Q: An exposed tyrosine sits in a loop of the target, a bacterial DUF6036 domain-containing protein. How does the starting nanobody meet it?

Target sequence: MIFEEIIVKIAKEFDKKKIPYMIVGGQAVLLYGEPRLTEDIDITLGVDIDFLDEIKKVCKKCGLLMIKGITDDFTKKTNVLPCVEKSNRIKVDFIFSYSDYEKQAMNKARRVKIANTFVKFASPEDVIIHKIVAGRPRDMEDIKNILLKQNRKIDKDYIVKWLDEFSKLENYKNIKSEFQKILKSCLNT

Starting nanobody: EVQLVESGGGLVQAGGSLGLSCSASGLKFGFSSKGWYRQAPGKQREFVARILSDGNSNYADTVKGRFTISRDNAKNTVYLQMNSLKPEDTAVYYCSSRVFGGLRYWGQGTLVTVSS

Here is the predicted structure of the unmutated complex.
């Protein structure tokens, strides 16, 4: 399994260096929701952009290349370090996040055994939160599928609590109502 | 709209002290982490200090023991107390706020000049 091999390499290095991380995005959707084609690995880091050189060292050791034309300034502005795995040309994105939310989200991360390594995946609740904030149509489908498959296991009050906080920002004022629409559609199914 | 405004910069002699403040508007303080970064002429912006809502703080090695970050939630303000200042601390100091994932806000910066 090519994706699992890449993820395990990265997880081993982050554990060795005690860098907090969790797998998000499409790989987490495969874990909690319905199978779909996913071509990327998305990793949220519990460190800020001052760790960029450390993360680059991990990337090099894991056979990841920086994408041509991406500067340190790009990553410092966007908080994203996009990479590609050399052998299989699989995209691996690292998202630098050091915040109150992310710290507690990483404490809730699920430990998933892959081969002989425990890999940290965002909780299904935190996958949902990440996707509702991202707001793409595909993200909305992923949320719906996770809610349907996980059913009553999802702590909806936890999700709503954080969406309440984030919706105080103008660009995110609708995210709580978008989540509630998806919840309603799942109940009527 | 989120705005971060730094103040308190100025000229100070080596060995002196200076206090910076950063006022936030459009963003409630209690769910965001705050930080200070600095950029000297011709250099990259570098981390100085950060503080979470629970008071947990981290410092760059170059400022440990000399600088103290603190926050006042009632005033929606974060502070940087800088003691034992050195000429190499001369930089534009930027306030930063992290809310979620890739979401970060920057202030416009305040200049600190430490003369020898």
């Amino acid at each position: 399994m090519i994706f699992e091999e890449i993820i395990v390499k990265i997880a081993k290095e982050f554990d060795k260096k005690k860098i907090p991380y969790m797998i998000v995005g499409g790989q987490a959707v495969l874990l909690y929701g319905e199978p779909r084609l996913t071509e990327d690995i998305d990793i949220t880091l519990g460190v800020d952009i001052d760790f960029l050189d450390e993360i680059k060292k991990v990337c090099k050791k894991c056979g990841l290349l920086m994408i041509k034309g991406i500067t340190d300034d790009f990553t410092k502005k966007t908080n994203v370090l996009p990479c590609v795995e050399k052998s299989n040309r699989i995209k691996v994105d690292f998202i630098f996040s050091y915040s109150d939310y992310e710290k507690q989200a990483m404490n809730k991360a699920r430990r998933v055994k892959i081969a002989n390594t425990f890999v940290k995946f965002a909780s299904p609740e935190d996958v949902i939160i990440h996707k509702i904030v991202a707001g793409r149509p595909r993200d909305m489908e992923d949320i719906k599928n996770i809610l349907l498959k996980q059913n009553r296991k999802i702590d909806k009050d936890y999700i709503v609590k954080w969406l309440d906080e984030f919706s105080k920002l103008e660009n995110y004022k609708n995210i709580k109502s978008e989540f509630q629409k998806i919840l309603k559609s799942c109940l009527n199914t | 709209e989120v705005q971060l405004v730094e103040s308190g910069g100025g000229l100070v002699q080596a060995g002196g002290s200076l206090g910076l403040s950063c006022s936030a508007s459009g963003l409630k303080f209690g769910f965001s982490s705050k930080g200070w970064y600095r950029q000297a002429p011709g250099k990259q912006r570098e981390f100085v200090a950060r503080i979470l809502s629970d008071g947990n703080s981290n410092y760059a090695d170059t400022v440990k023991g000399r600088f103290t970050i603190s926050r006042d939630n009632a005033k929606n303000t974060v502070y940087l107390q800088m003691n034992s200042l050195k000429p190499e601390d001369t930089a534009v100091y930027y306030c930063s706020s992290r809310v979620f994932g890739g979401l970060r806000y920057w202030g416009q910066g305040t200049l600190v000049t430490v003369s020898s």

A: That tyrosine is the target's Y98, numbering sequentially along each chain rather than by an antibody scheme. Binder S33, R50, L52 and N58 gather around it. To one side, the target's acidic D48 and D50 meet binder arginines. To the other, CDR3 reaches a largely hydrophobic pocket lined by target Y101, I129, H130, V133 and F166. All structures and outcomes here are computed, and none has been checked by experiment.

Q: The starting design is the current lead. What happens with S33->D in CDR1, R50->S in CDR2 and R98->K in CDR3?

A: Predicted binding is weaker, and no reliable pose emerges. In the lead, S33 hydrogen-bonds to the target's Y98 backbone, while R50 and R98 form salt bridges with target D50 and D48, respectively. Removing positive charge and adding negative charge plausibly suits this acidic region poorly, but the mutations cannot be judged separately.

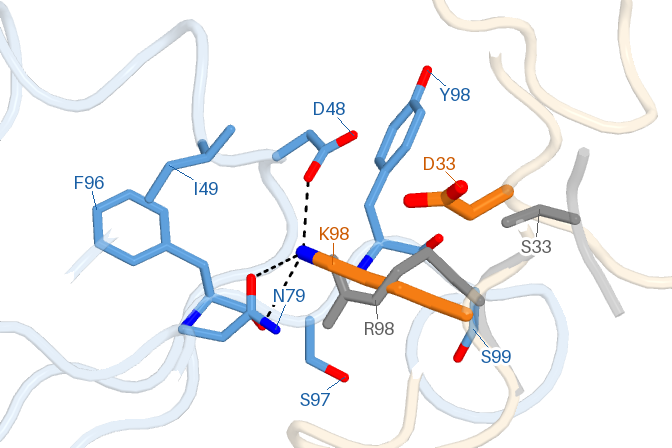
Binder R98->K and S33->D near target D48, F96 and Y98, with old side chains gray, new ones orange and target residues blue. Only one of the repeated predictions is pictured each time, with dashes for its possible hydrogen bonds; only those that persist from model to model count as bonds in the text.

Q: What about D54->E in CDR2, with G101->I and G102->D in CDR3?

A: Predicted affinity is about the same, so the lead stays. E54 preserves the salt bridge to target K103. I101 trades backbone hydrogen bonds with target S97 and E102 for packing against I95 and H130. D102 loses the backbone bond to target N79 and only grazes Y172. Added packing may offset the lost bonds.

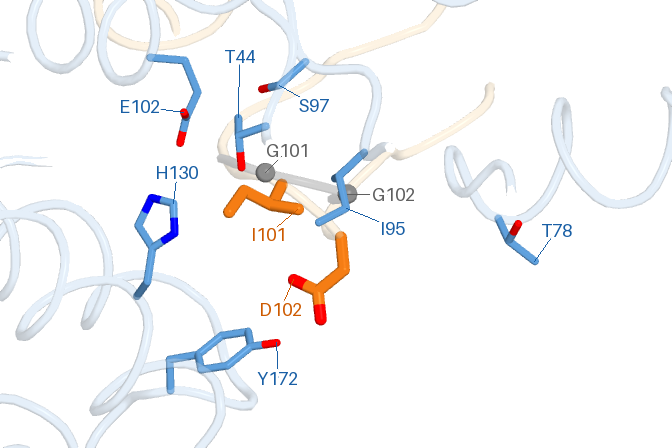
Binder G101->I and G102->D with target I95, S97, E102, H130 and Y172.

Q: How does S53->L in CDR2 fare alone?

A: The modelled interface deteriorates, leaving the nanobody's placement uncertain. S53 hydrogen-bonds to target D100 through both its backbone and its side chain. Leucine has no hydroxyl and would bring nonpolar bulk beside a carboxylate, a likely reason for the loss.

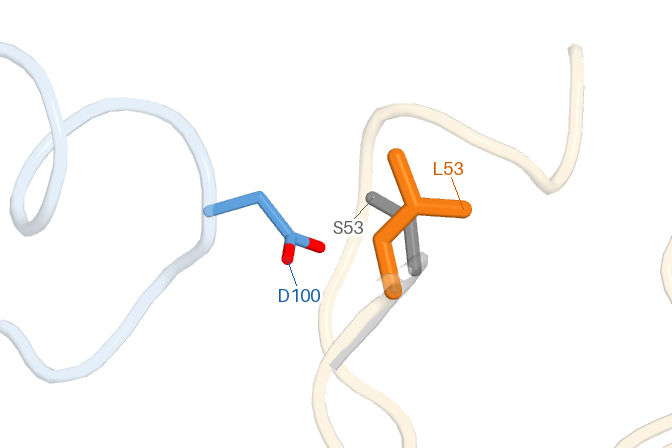
Binder S53->L beside target D100.

Q: And S53->R, together with F100->V and L103->D in CDR3?

A: This variant is expected to be a weaker binder, and its pose is unresolved. Arginine could in principle pair with target D100, but may be too long to replace serine there. Valine would fill less of the pocket that F100 occupies, and aspartate would put a charge where L103 rests on target Y172. Any of these could contribute.

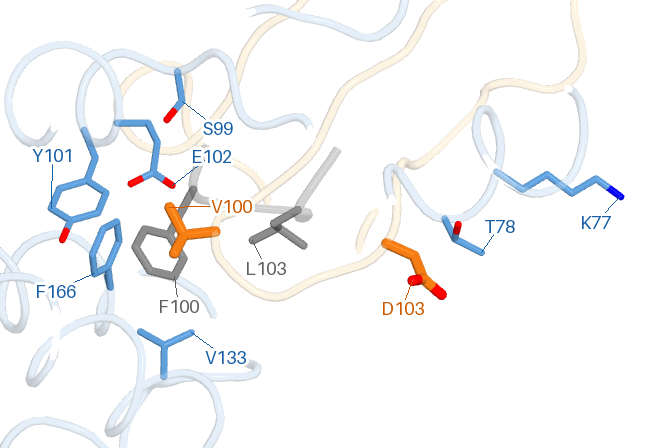
Binder F100->V and L103->D with target T78, Y101, V133 and F166.

Q: What does N58->W in CDR2 do?

A: Predicted affinity falls, with no dependable model of the complex. N58 hydrogen-bonds to target Y98. Tryptophan can stack on tyrosine, but here its large ring probably disrupts a close polar fit.

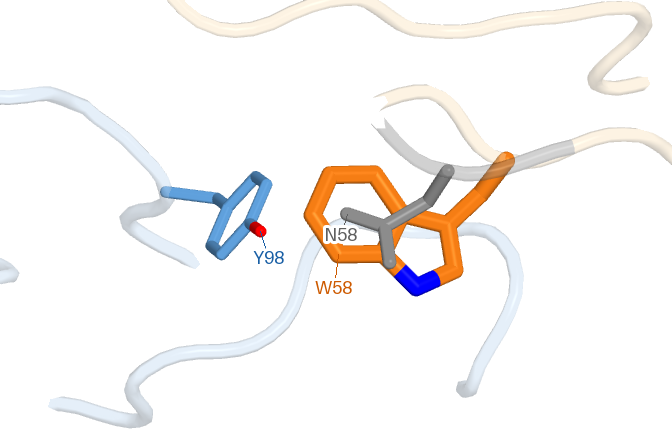
Binder N58->W beside target Y98.

Q: How about F31->V and S33->V in CDR1, with V99->I in CDR3?

A: Predicted binding is essentially unchanged, and the lead stays. Binder position 31 shifts from target E165 and F166 to D100. V33 lies against target S99 instead of bonding to the Y98 backbone, while I99 keeps valine's contacts with target F166 and L169. Binder R50 gains a salt bridge to target D48, but L52 loses some packing. The gains and losses appear to balance.

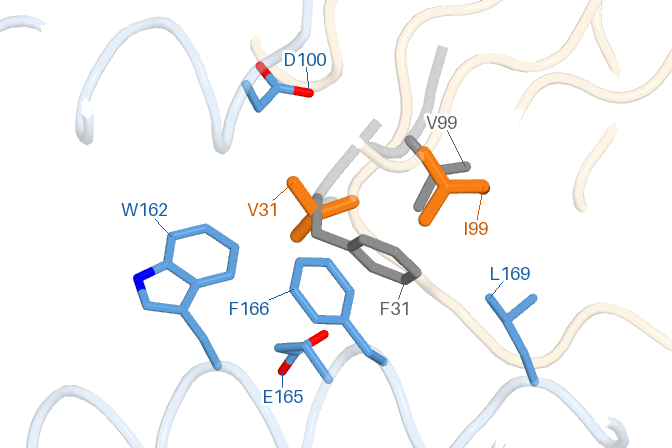
Binder V99->I and F31->V with target D100, E165, F166 and L169.

Q: What comes of R50->L, D54->N and F100->Y?

A: The modelled interface deteriorates, and no pose can be trusted. The CDR2 mutations remove the charges that pair with target D50 and K103. Tyrosine at binder position 100 would also bring a hydroxyl into a mostly nonpolar pocket. Each is a plausible cost, though none is isolated.

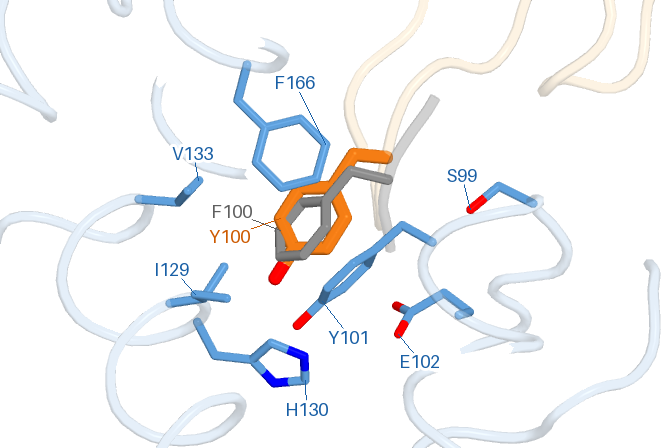
Binder F100->Y with target Y101, I129, H130, V133 and F166.

Q: And L27->F in CDR1, with V99->G and G101->E?

A: Weaker binding is predicted, without a settled pose. L27 only brushes target L169, so its contacts say little. Glycine removes the side chain with which V99 covers target F166 and L169, and glutamate at binder position 101 could be repelled by the neighbouring target E102.

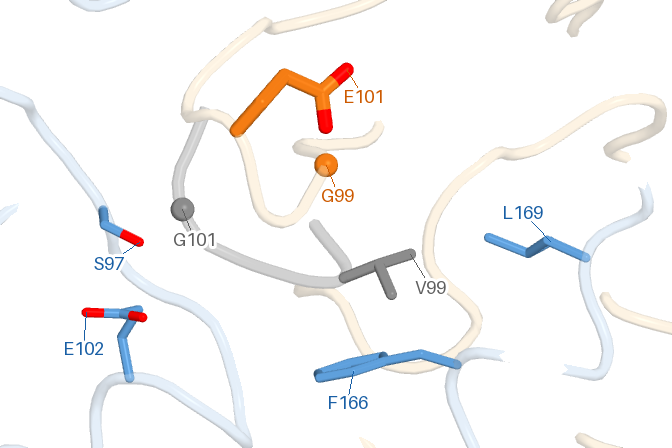
Binder G101->E and V99->G with target S97, E102, F166 and L169.

Q: What does F100->L do by itself?

A: Predicted affinity falls, and the docking becomes uncertain. F100 lies against target Y101, I129, H130, V133 and F166. Leucine is also hydrophobic, so that property alone seems insufficient. Its short, branched shape may fit the pocket less well.

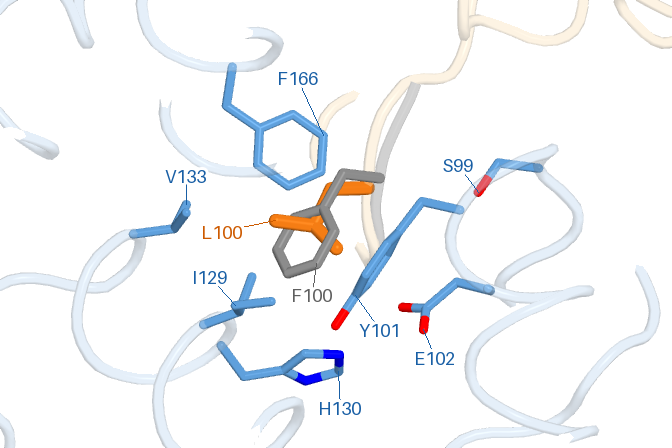
Binder F100->L with target Y101, I129, H130, V133 and F166.

Q: How do R50->F and, in CDR3, Y105->P fare?

A: The pair is expected to make a weaker binder, with no convincing pose. Phenylalanine might still lean on target Y98, but cannot replace arginine's salt bridge to D50. Y105 makes only a glancing contact with target L169, although proline could distort the end of CDR3.

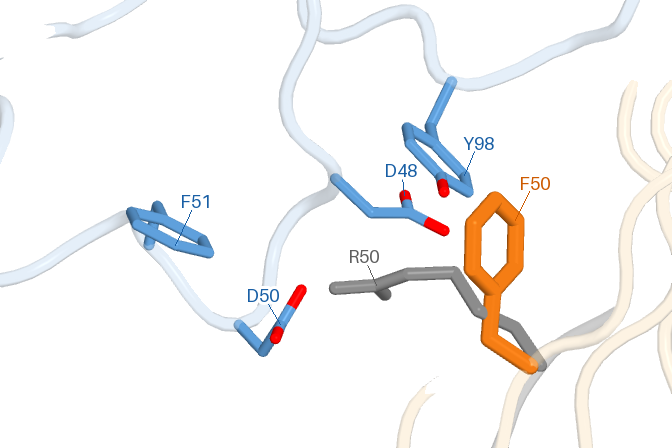
Binder R50->F, laid onto the earlier design's pose, with target D48, D50, F51 and Y98.

Q: What about S33->A alone?

A: The modelled interface improves, and this becomes the current lead. Serine's hydrogen bond to the target's Y98 backbone goes, and the backbone of A33 bonds to target D100. A buried hydroxyl must give up its bonds to water, so a small nonpolar group may sit more comfortably against this loop.

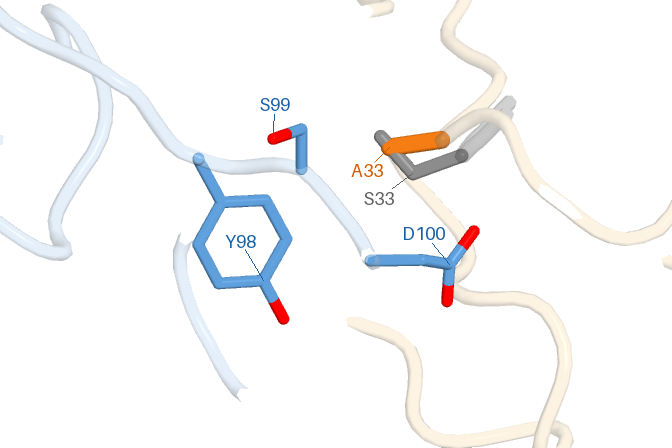
Binder S33->A with target Y98, S99 and D100.

Q: On that lead, what follows from K28->P and F31->V in CDR1, plus G101->M?

A: Predicted binding is stronger, and all three mutations carry forward. K28 sits near a like charge, target K168; proline removes that charge and nestles against target E165, K168 and L169. V31 keeps the contacts with target W162 and E165 that F31 makes in this lead.

M101 retains the backbone bonds to target S97 and E102, which the earlier isoleucine variant loses, and extends its side chain to target Y101, I129, H130 and V133. Binder R98 also gains contacts, taking over a bond to target N79 from R104. Relieved repulsion and a fuller pocket are both plausible, but the credit cannot be divided.

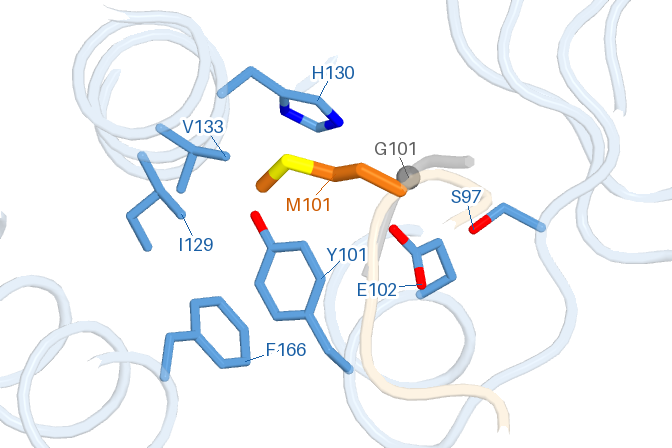
Binder G101->M with target S97, Y101, E102, I129, H130 and V133.

Q: What happens with S32->A in CDR1 and F100->L in this background?

A: Predicted affinity falls, so the lead stays. Binder position 32 has only marginal contact with target D100 either way. L100 still touches target Y101, V133 and F166, but loses the reach to L169 and Y172 that F100 has in this lead. Binder M101 also slips off target I129. Poorer packing is the likely cause, consistent with the trial of leucine alone.

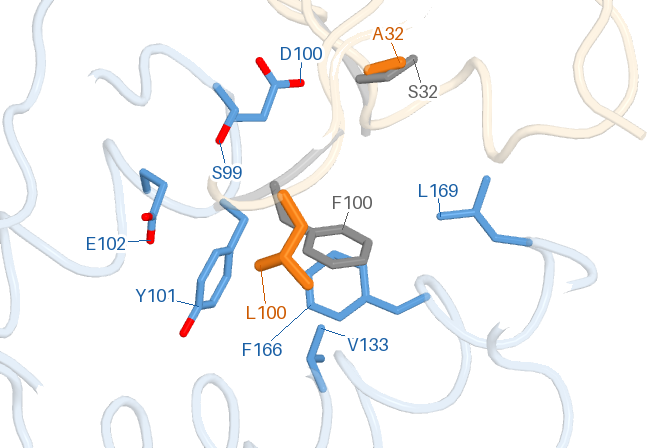
Binder F100->L and S32->A with target D100, Y101, V133, F166 and L169.

Q: And R98->S with F100->M?

A: Predicted binding is far stronger, making this the current lead. S98 gives up arginine's salt bridge to target D48, its hydrogen bonds to N79 and the F96 backbone, and most of its packing. Elsewhere, binder R50 gains a salt bridge to target D48, A33 settles against target Y98, and Y37 against target I49.

M100 touches target Y101, V133 and F166, just as leucine does, so these contacts do not explain the size of the gain. Removing a bulky arginine may let the surfaces seat better, and flexible methionine may adapt to the pocket, but neither mutation is tested alone.

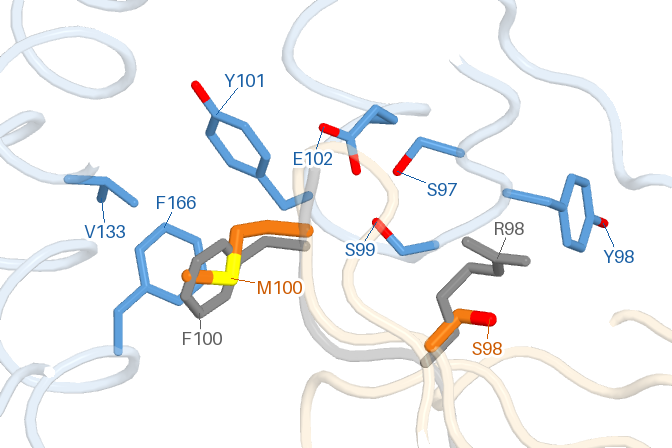
Binder F100->M and R98->S with target Y98, S99, Y101, V133 and F166.

Q: What about N56->Y in CDR2, with V99->N and M100->H?

A: The modelled interface deteriorates sharply, and the lead stays. Y56 gains packing on target Y98, but N99 loses valine's backbone bond to target S99 and its snug fit against F166 and L169. H100 touches target Y101, H130 and F166, but no longer V133. Despite some new CDR1 contacts, binder Y37 loses its bond to target D48, and binder D54 approaches the like-charged target D100. Making the CDR3 tip polar against a hydrophobic surface is a likely contributor.

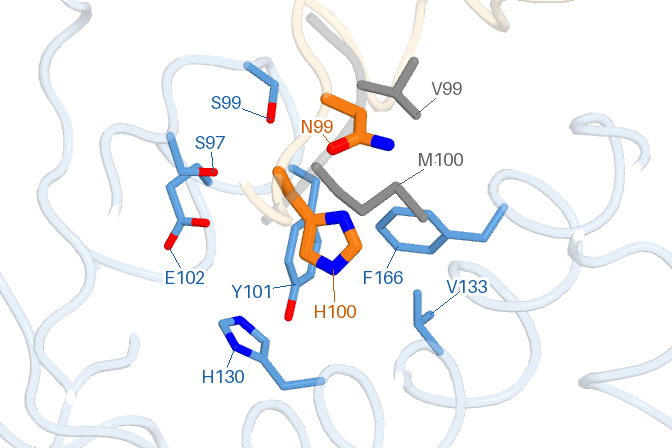
Binder M100->H and V99->N with target S99, Y101, H130, V133 and F166.

Q: What does R50->E do?

A: Predicted affinity falls, and the mutation is not kept. Glutamate still lies against target D48 and Y98, but arginine's salt bridges to D48 and D50 give way to like charges at close range. New links from binder D54 to target K103 and from binder N56 to target Y98 apparently cannot compensate. This single mutation supports a preference for positive charge here, as the earlier R50 replacements suggest.

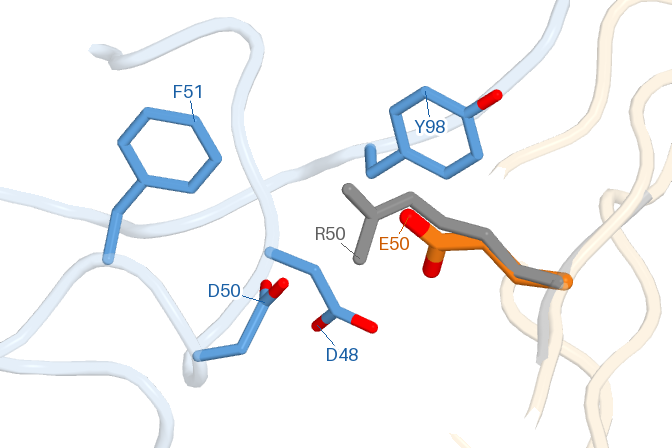
Binder R50->E with target D48, D50, F51 and Y98.

Q: Which design comes out best overall?

A: The one carrying K28->P, F31->V, S33->A, R98->S, F100->M and G101->M. It is expected to be a far stronger binder than the start, and its interface is modelled with confidence.

Final nanobody: EVQLVESGGGLVQAGGSLGLSCSASGLPFGVSAKGWYRQAPGKQREFVARILSDGNSNYADTVKGRFTISRDNAKNTVYLQMNSLKPEDTAVYYCSSSVMMGLRYWGQGTLVTVSS

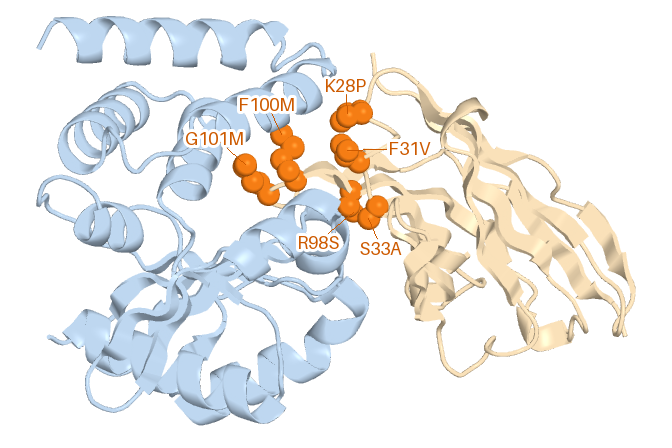
The whole final complex, with the target pale blue, the binder pale orange and side chains that differ from the start as orange spheres.

Q: What does this target want from a binder?

A: The predictions favor positive charge facing target D48 and D50, supplied by binder R50 and R104. Around the target's Y98 to D100 loop, they favor compact side chains: alanine at binder position 33, and the hydrogen-bonding S53 and N58, alongside L52's packing.

Across the pocket and its rim, they favor hydrophobic residues of suitable shape: binder V99 on target F166 and L169, with M100 and M101 sharing the pocket while the CDR3 backbone keeps its hydrogen bonds. Binder P28 and S98 belong to favored combinations, though their separate contributions are unknown.

The predictions argue against replacing binder R50, adding bulk at positions 53 or 58, or using leucine at 100. Less directly, they also disfavor polar or acidic side chains at binder positions 99 to 101.